# Tuning a nanobody against a clostridial cupin

The target was a cupin domain-containing protein from Clostridia, and the sequence used may represent just one domain of it. The binder was a nanobody (VHH) of 126 residues. Nothing here was measured in a laboratory: the structures and binding effects are all computational predictions.

Target sequence: MACYVKKSDVKKVVSGHGHGSWPMLGENQGCTNGCAAGISYYSSCDYTPAAVHDDQEGFYVISGKGRARIGEEEFELVPDMAFIAPAGTEHQMKSDNADEPVVVFWFHAQA

Starting nanobody: QVQLVESGGGPVEAGGSLRLSCAASGRTLDDLTLAWFRQAPGKEREFLSVLNPAYQYTSIADSVKGRFTMSRDPAKITVYLQMNGLKPEDTAVYYCAARDFKRQLASKVPSNYDDWGQGTQVTVSS

The two are predicted to dock like this:
């Protein structure tokens, strides 16, 4: 089992509303206990539908500018920024410019 | 629309183990978010676990963490709930539920799932 993968070898998962993902690290790379990581983009200038997980999801902004709504907090997204959606907390993202999507690295960690 | 069939329930002594199965047909597991719920007599349905194969994402309720594990068959047609250290309070009808993976709604809310199995009874004797 290889502990690595290239994004180009990962099947993209399209959620709609300008949101898509490459789930890169998971069971196939030896992850356990809900450990997972990947890359996502947000290209819509409207907030994505609220998403929520029972674990923690952390994010690092690779590129683009936009906004996030995490529970009751709302803030600007800029490159080199990190943030977290705690377990049970709704999260939504959008881009300021559809031609420059917000691109993030994300990870899941058991709460 | 997907059809879900639970199996593997039955009587078990306290401290024992069971593995429940949920067979999905009509759609591939990679297109689904799947969850396990249970309902004890006179109680509301209780969320236990959720799995989204496309995102390689799994979560389990705190009340059963460490005892229950959700997984999928490598052949990709069945999901499981492994239940260890069973207690009389685990006695319930266990349900499998599913929705389209693109609907990223709260996992613990039963009305957020579109398709349900008929359930399988688990009875834990003391």
């Amino acid at each position: 089992m290889a502990c690595y993968v290239k994004k180009s070898d990962v099947k993209k998962v399209v959620s709609g509303h300008g949101h898509g993902s490459w789930p890169m690290l998971g069971e196939n790379q030896g992850c356990t206990n809900g450990c997972a990581a990947g890359i996502s983009y947000y290209s819509s200038c409207d907030y994505t539908p609220a998403a929520v997980h029972d674990d923690q999801e952390g994010f690092y902004v690779i590129s683009g500018k936009g906004r996030a709504r995490i529970g009751e907090e709302e803030f600007e997204l800029v490159p080199d920024m990190a943030f977290i959606a705690p377990a049970g907390t709704e999260h939504q993202m959008k881009s300021d410019n559809a031609d420059e999507p917000v691109v993030v690295f994300w990870f899941h960690a058991q709460a | 629309q997907v059809q879900l069939v639970e199996s593997g329930g039955g009587p078990v002594e306290a401290g024992g183990s069971l593995r429940l199965s949920c067979a999905a047909s009509g759609r591939t597991l990679d297109d689904l978010t799947l969850a396990w719920f249970r309902q004890a007599p006179g109680k509301e349905r209780e969320f236990l676990s959720v799995l989204n194969p496309a995102y390689q994402y799994t979560s389990i309720a705190d009340s059963v963490k460490g005892r229950f594990t959700m997984s999928r068959d490598p052949a990709k047609i069945t999901v499981y709930l492994q239940m260890n250290g069973l207690k009389p309070e685990d006695t319930a009808v266990y349900y499998c539920a599913a929705r389209d993976f693109k609907r990223q709604l709260a996992s613990k809310v039963p009305s957020n799932y579109d398709d349900w199995g008929q359930g399988t009874q688990v009875t834990v004797s003391s």

Residues are numbered sequentially along each chain, not by an antibody numbering scheme.

The starting design sat on the target through two loops. In CDR2, A54 and Y55 rested on target V13, and Y55 also touched target S21 and hydrogen-bonded to target S15. Binder Q56 lay against target G26 and bonded to the backbone of target P23, while binder Y57 met target D55. In CDR3, F101, K102, Q104 and K108 touched target V13, S15, A51 and D54, respectively.

Each mutant was made from, and compared with, the best design so far, called the current lead. Edits always refer to binder residues.

## 1. Q56->N/Q104->G

The first mutant shortened Q56, which touched target G26 and the P23 backbone, and removed the side chain of Q104, which lay against target A51.

Predicted affinity was lower, and the starting design remained the current lead. The mutant could not be placed on the target with confidence. A shorter amide may have missed the backbone, or glycine may have loosened CDR3, but the two effects could not be separated.

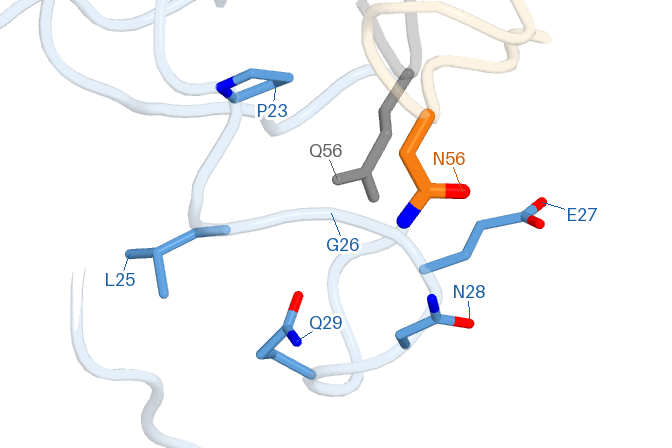
Q56->N beside target P23 and L25 to Q29, with the old side chain in gray, the new one in orange and target residues in blue. These views use one predicted model apiece and draw its polar contacts as dashes; the text counts only contacts that most of the models share.

## 2. S59->Y

S59, a small CDR2 residue with no consistent target contact, was replaced by tyrosine.

The modelled interface improved, making this mutant the current lead. Y59 packed against target Q110, and binder K65 gained a hydrogen bond to target N33. The ring probably bridged a gap that serine was too short to cross.

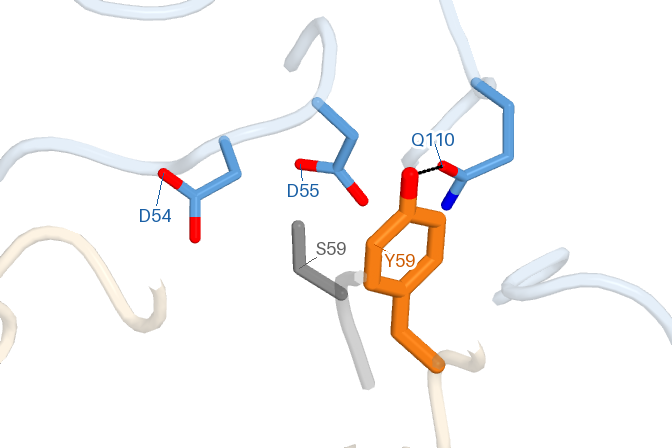
S59->Y with target D54, D55 and Q110.

## 3. Y57->H/K102->L

In the current lead, Y57 lay against target G34 and D55 and hydrogen-bonded to the latter. Binder K102 rested on target S15.

Together the edits left predicted affinity about the same, and neither was kept. H57 preserved the bond to target D55 while packing on target A36 and H108, and L102 still touched target S15. Binder Y59 gained contact with target D54 and D55, but binder A54 lost target V13 and binder T58 lost a bond to target E27. Gains and losses apparently balanced.

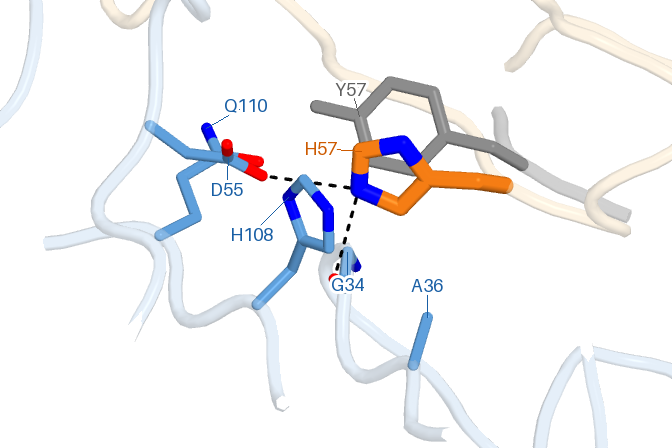
Y57->H among target G34, A36, D55, H108 and Q110.

## 4. Y57->E

Here Y57 alone changed, exchanging the ring that touched target G34 and D55 for an acidic side chain.

The predicted effect was strongly negative, no reliable binding pose emerged, and the edit was dropped. Glutamate gave up a flat packing surface and would have brought negative charge near target E27 and D55. Either cost could explain why it fared so much worse than the histidine-containing mutant.

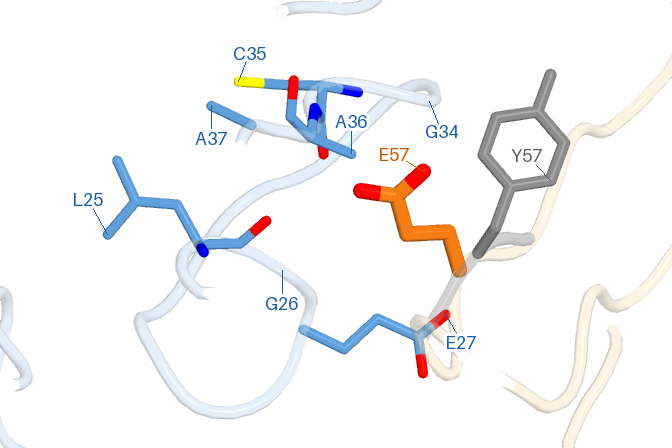
Y57->E overlaid on the earlier design's pose, near target L25 to E27 and G34 to A37.

## 5. Y55->D/Y57->F

Y55, which covered target V13 and P23 and bonded to target S15, became aspartate. Y57 lost the hydroxyl available for its bond to target D55.

The pair was computed to be highly unfavorable and was discarded. With the mutant's placement uncertain, there were no new contacts to read. A small charged group seems a poor cover for valine and proline, though the edit at 57 may also have contributed.

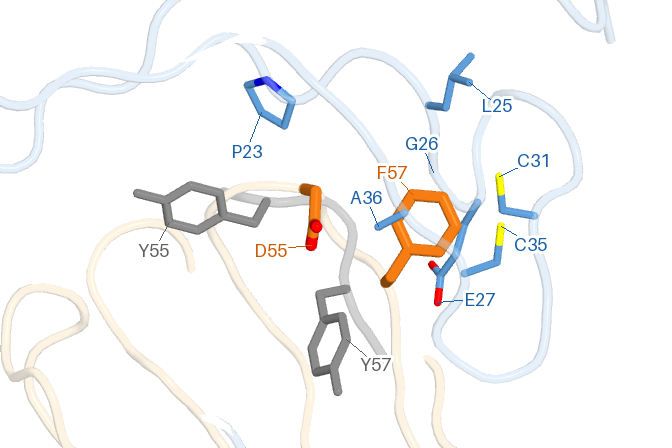
Y55->D/Y57->F overlaid on the earlier design's pose, with target P23, L25 to E27, C31, C35 and A36.

## 6. F101->R

F101 in CDR3, whose ring leaned on target V13, was changed to arginine.

Predicted affinity hardly moved, so the current lead stood. R101 still packed on target V13 and added a hydrogen bond to the target V14 backbone. Elsewhere, binder T58 gained a backbone bond with target G34, and binder Q104 lost contact with target H53. Arginine's long hydrocarbon stem may have substituted for the ring.

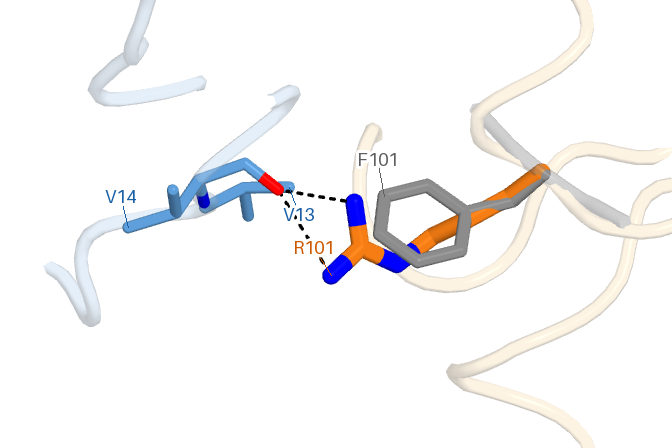
F101->R next to target V13 and V14.

## 7. S107->L

S107 hydrogen-bonded to target D54 through both its backbone and its side chain. Leucine replaced it.

The computed effect was roughly neutral, and serine stayed. L107 retained only the backbone bond. New backbone bonds joined binder Q56 to target E27 and binder A106 to target V52, while binder Q104 lost target H53. The serine hydroxyl therefore looked dispensable, or at least easy to compensate for.

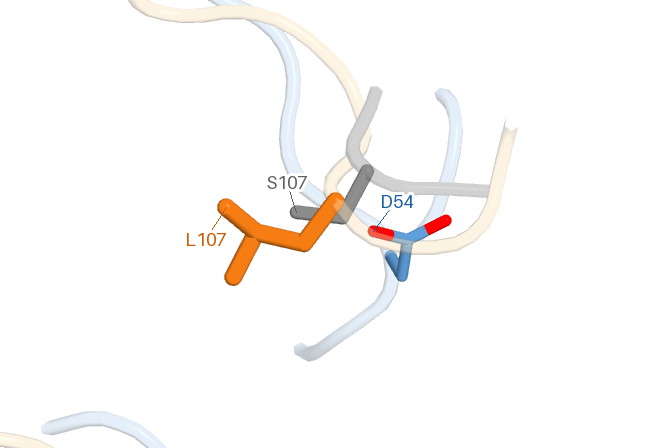
S107->L beside target D54.

## 8. S107->K/K108->R

Both edits concerned neighbors of target D54: S107 bonded to it, and K108 packed against it.

This combination was expected to enhance affinity and became the current lead. K107 and R108 each formed a salt bridge and a backbone hydrogen bond with target D54, and R108 also bonded to target Q110. Binder Y59 and A106 gained packing, while binder A54 and Q56 lost some contacts. Pairing positive charge with the aspartate plausibly drove the gain, although neither edit was tested alone.

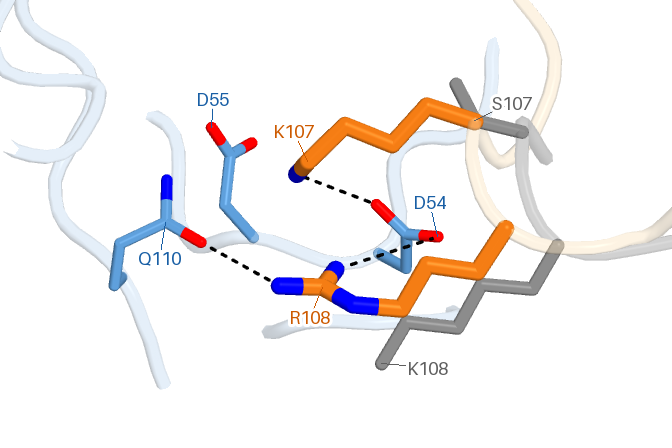
S107->K/K108->R with target D54, D55 and Q110.

## 9. Q56->E/L105->P

Q56 now bonded to target N28 and to the backbone at target P23 and E27, whereas binder L105 only grazed target V52. They became glutamate and proline.

Predicted affinity was much lower, with no trustworthy pose, and both edits were set aside. Glutamate lacks glutamine's side-chain hydrogen-bond donor and would add charge near target E27. Proline could equally have distorted CDR3, so the cause remained open.

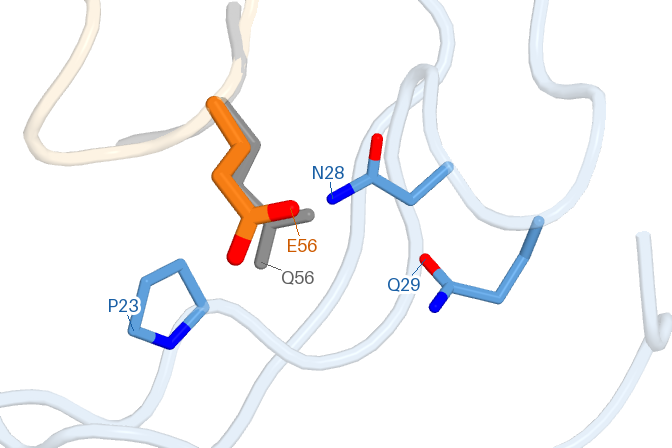
Q56->E overlaid on the earlier design's pose, near target P23, N28 and Q29.

## 10. Y55->W/A106->Q

Two side chains grew: Y55, which touched target V13 and P23 and bonded to target S15, and A106, which touched target D54.

The predicted effect was positive, and both edits passed into the current lead. W55 gave up the hydrogen bond but spread across target V13, S21, P23 and W106. Binder Q106 packed along target V52, H53 and D54, pairing its backbone with that of V52. Binder Q56 also regained contacts with target G26 and N28. Broader coverage at either edited site could account for the result.

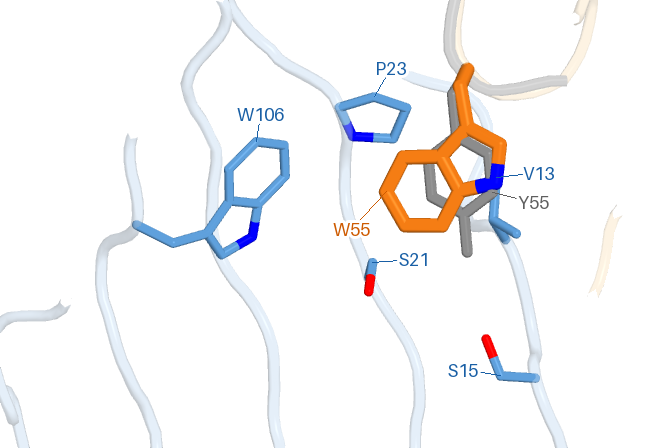
Y55->W with target V13, S15, S21, P23 and W106.

## 11. Q56->N

This mutant shortened Q56 by one methylene and changed nothing else. The glutamine packed on target G26 and N28 and made hydrogen bonds to target P23, E27 and N28.

The modelled interface deteriorated sharply, leaving no dependable pose, and glutamine was retained. In this background, the extra reach to the target P23 backbone may have been needed to seat CDR2.

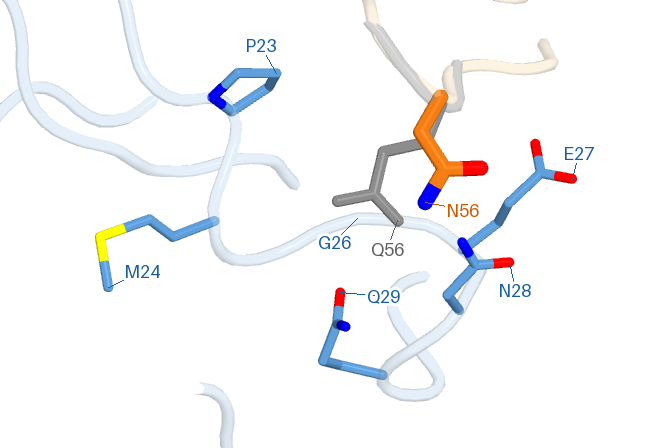
Q56->N overlaid on the earlier design's pose, with target P23, M24 and G26 to Q29.

## 12. T58->K

T58 in CDR2 hydrogen-bonded to target E27. The edit put a long, positively charged lysine there.

Predicted affinity was much higher, and the mutant took over as the current lead. K58 lay along target E27 and formed a salt bridge with it. The gain came even though binder K102 lost contact with target S15 and binder K107 lost its salt bridge. This single edit gave the clearest evidence that complementing the target's negative charge helped.

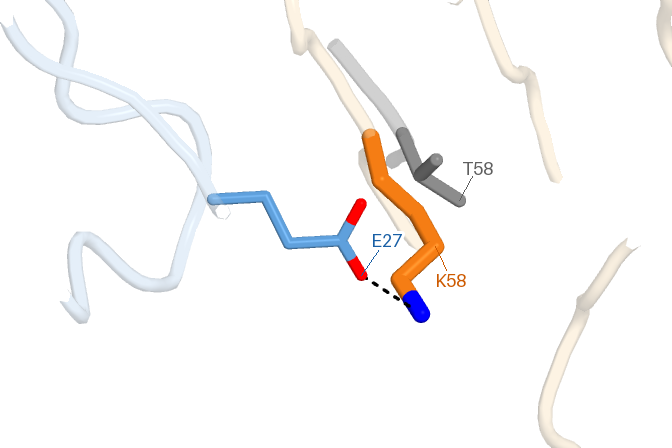
T58->K beside target E27.

## 13. Q56->F/Y59->Q

Q56 had come to bond with target P23, M24, E27, N28 and Q29, while binder Y59 packed on target N33 and Q110. The edits put a ring at 56 and an amide at 59.

The pair was expected to reduce affinity greatly and was not kept. F56 merely brushed target E27 and N28, and Q59 scarcely reached target G34 and D55. Binder Y57, F101 and R108 lost interactions too. Phenylalanine's side chain cannot make the amide's hydrogen bonds, and removing the ring at 59 probably added to the cost.

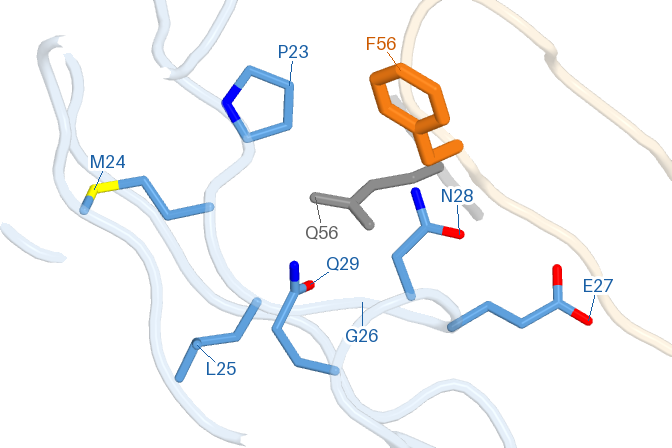
Q56->F against target P23 to Q29.

## 14. N52->R/Q56->N/R103->T

Binder N52 and R103 had no lasting contact with the target. Q56, edited along with them, held its network of bonds between target P23 and Q29.

The three edits were computed to be favorable together and entered the current lead. Binder R52 and T103 made no steady target contacts either, and binder W55 lost touch with target W106. N56 gave up the bonds to target P23 and M24, but packed on target G26 and N28 and bonded to target E27, N28 and Q29.

The contacts did not explain the gain. The same asparagine had been strongly unfavorable in mutant 11, so its effect seemed to depend on context, perhaps on K58 or on loop shaping by R52 and T103.

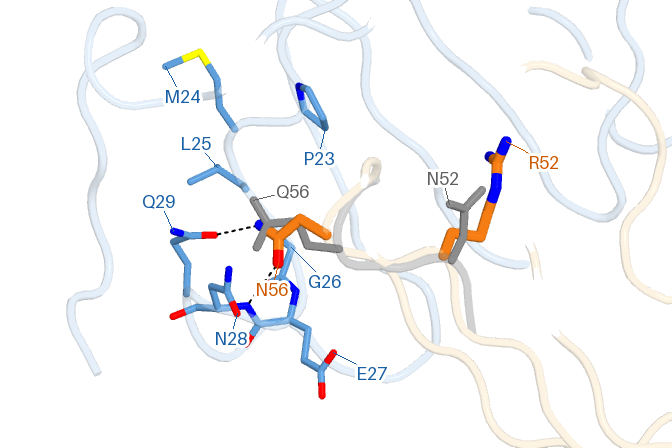
Q56->N and N52->R, with target P23 to Q29.

## 15. N56->Q/L105->G

N56, nestled against target G26 to Q29, was returned to glutamine. Binder L105, only lightly touching target V52, became glycine.

The predicted effect was strongly negative, so the current lead was unchanged. Q56 recovered its bonds to target P23 and M24, and G105 still grazed target V52. However, binder K58 lost its packing on target E27, and binder Q104 lost a backbone bond with target V52. Glycine may have made CDR3 too flexible, or glutamine may have suited this background less well.

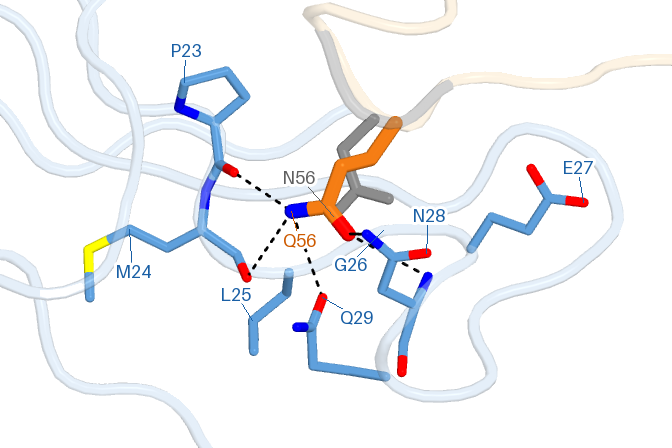
N56->Q alongside target P23 to Q29.

## 16. Y57->V/K58->H

Y57 now lay over target G34 and A36, and K58 held its salt bridge with target E27. They were replaced by valine and histidine.

Predicted affinity fell a long way, and the edits were rejected. V57 touched only target G34. H58 packed on and hydrogen-bonded to target E27 and made a backbone bond with target G34, but the salt bridge was gone. Binder W55 traded target S21 for W106, and binder N56 lost contacts. Hydrogen bonds from a mostly neutral histidine apparently could not offset the loss of both the charge and the tyrosine ring.

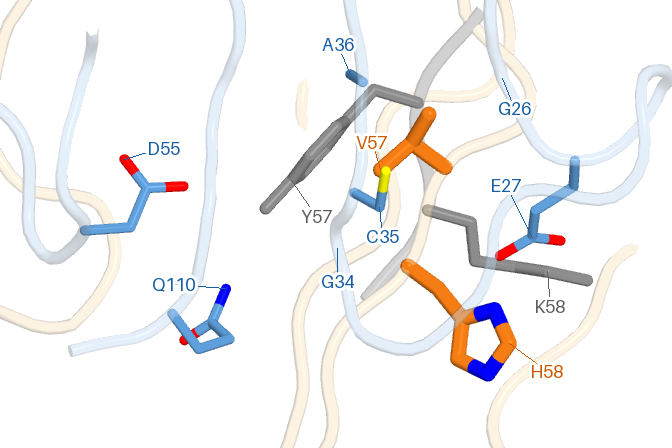
Y57->V/K58->H with target G26, E27, G34 to A36, D55 and Q110.

## The resulting design

Mutant 14 was the best overall, with a confidently modelled interface and much higher predicted affinity than the start. It carried N52->R/Y55->W/Q56->N/T58->K/S59->Y/R103->T/A106->Q/S107->K/K108->R.

Final nanobody: QVQLVESGGGPVEAGGSLRLSCAASGRTLDDLTLAWFRQAPGKEREFLSVLRPAWNYKYIADSVKGRFTMSRDPAKITVYLQMNGLKPEDTAVYYCAARDFKTQLQKRVPSNYDDWGQGTQVTVSS

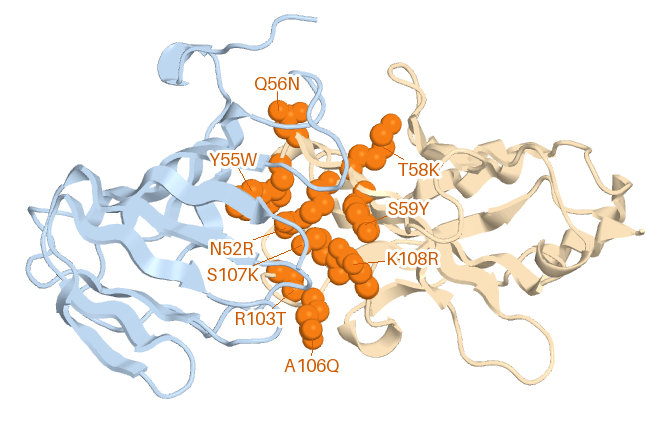
The whole final complex, with the target in pale blue, the binder in pale orange and side chains that differ from the start as orange spheres.

## What this target wants from a binder

The predictions favored an interface carried by binder positions 55 to 59 in CDR2 and 104 to 108 in CDR3. Positive side chains suited the two acidic sites: lysine at 58 for target E27, and arginine at 108, introduced with lysine at 107, for target D54. Rings suited 55, over target V13, S21 and P23; 57, over target G34 and A36; and 59, against target N33 and Q110. Position 56 did best with an amide bonding to the target loop around N28, its preferred length depending on the surrounding sequence. Glutamine at 106 lay along target V52 to D54, while 101 and 102 appeared more forgiving.

The predictions argued against acidic residues at 55 to 57, phenylalanine at 56, losing the ring at 57 or 59, histidine in place of K58, and glycine at 104 or 105 or proline at 105. Of these, only glutamate at 57 was tested alone, so the others are cautions drawn from combined edits.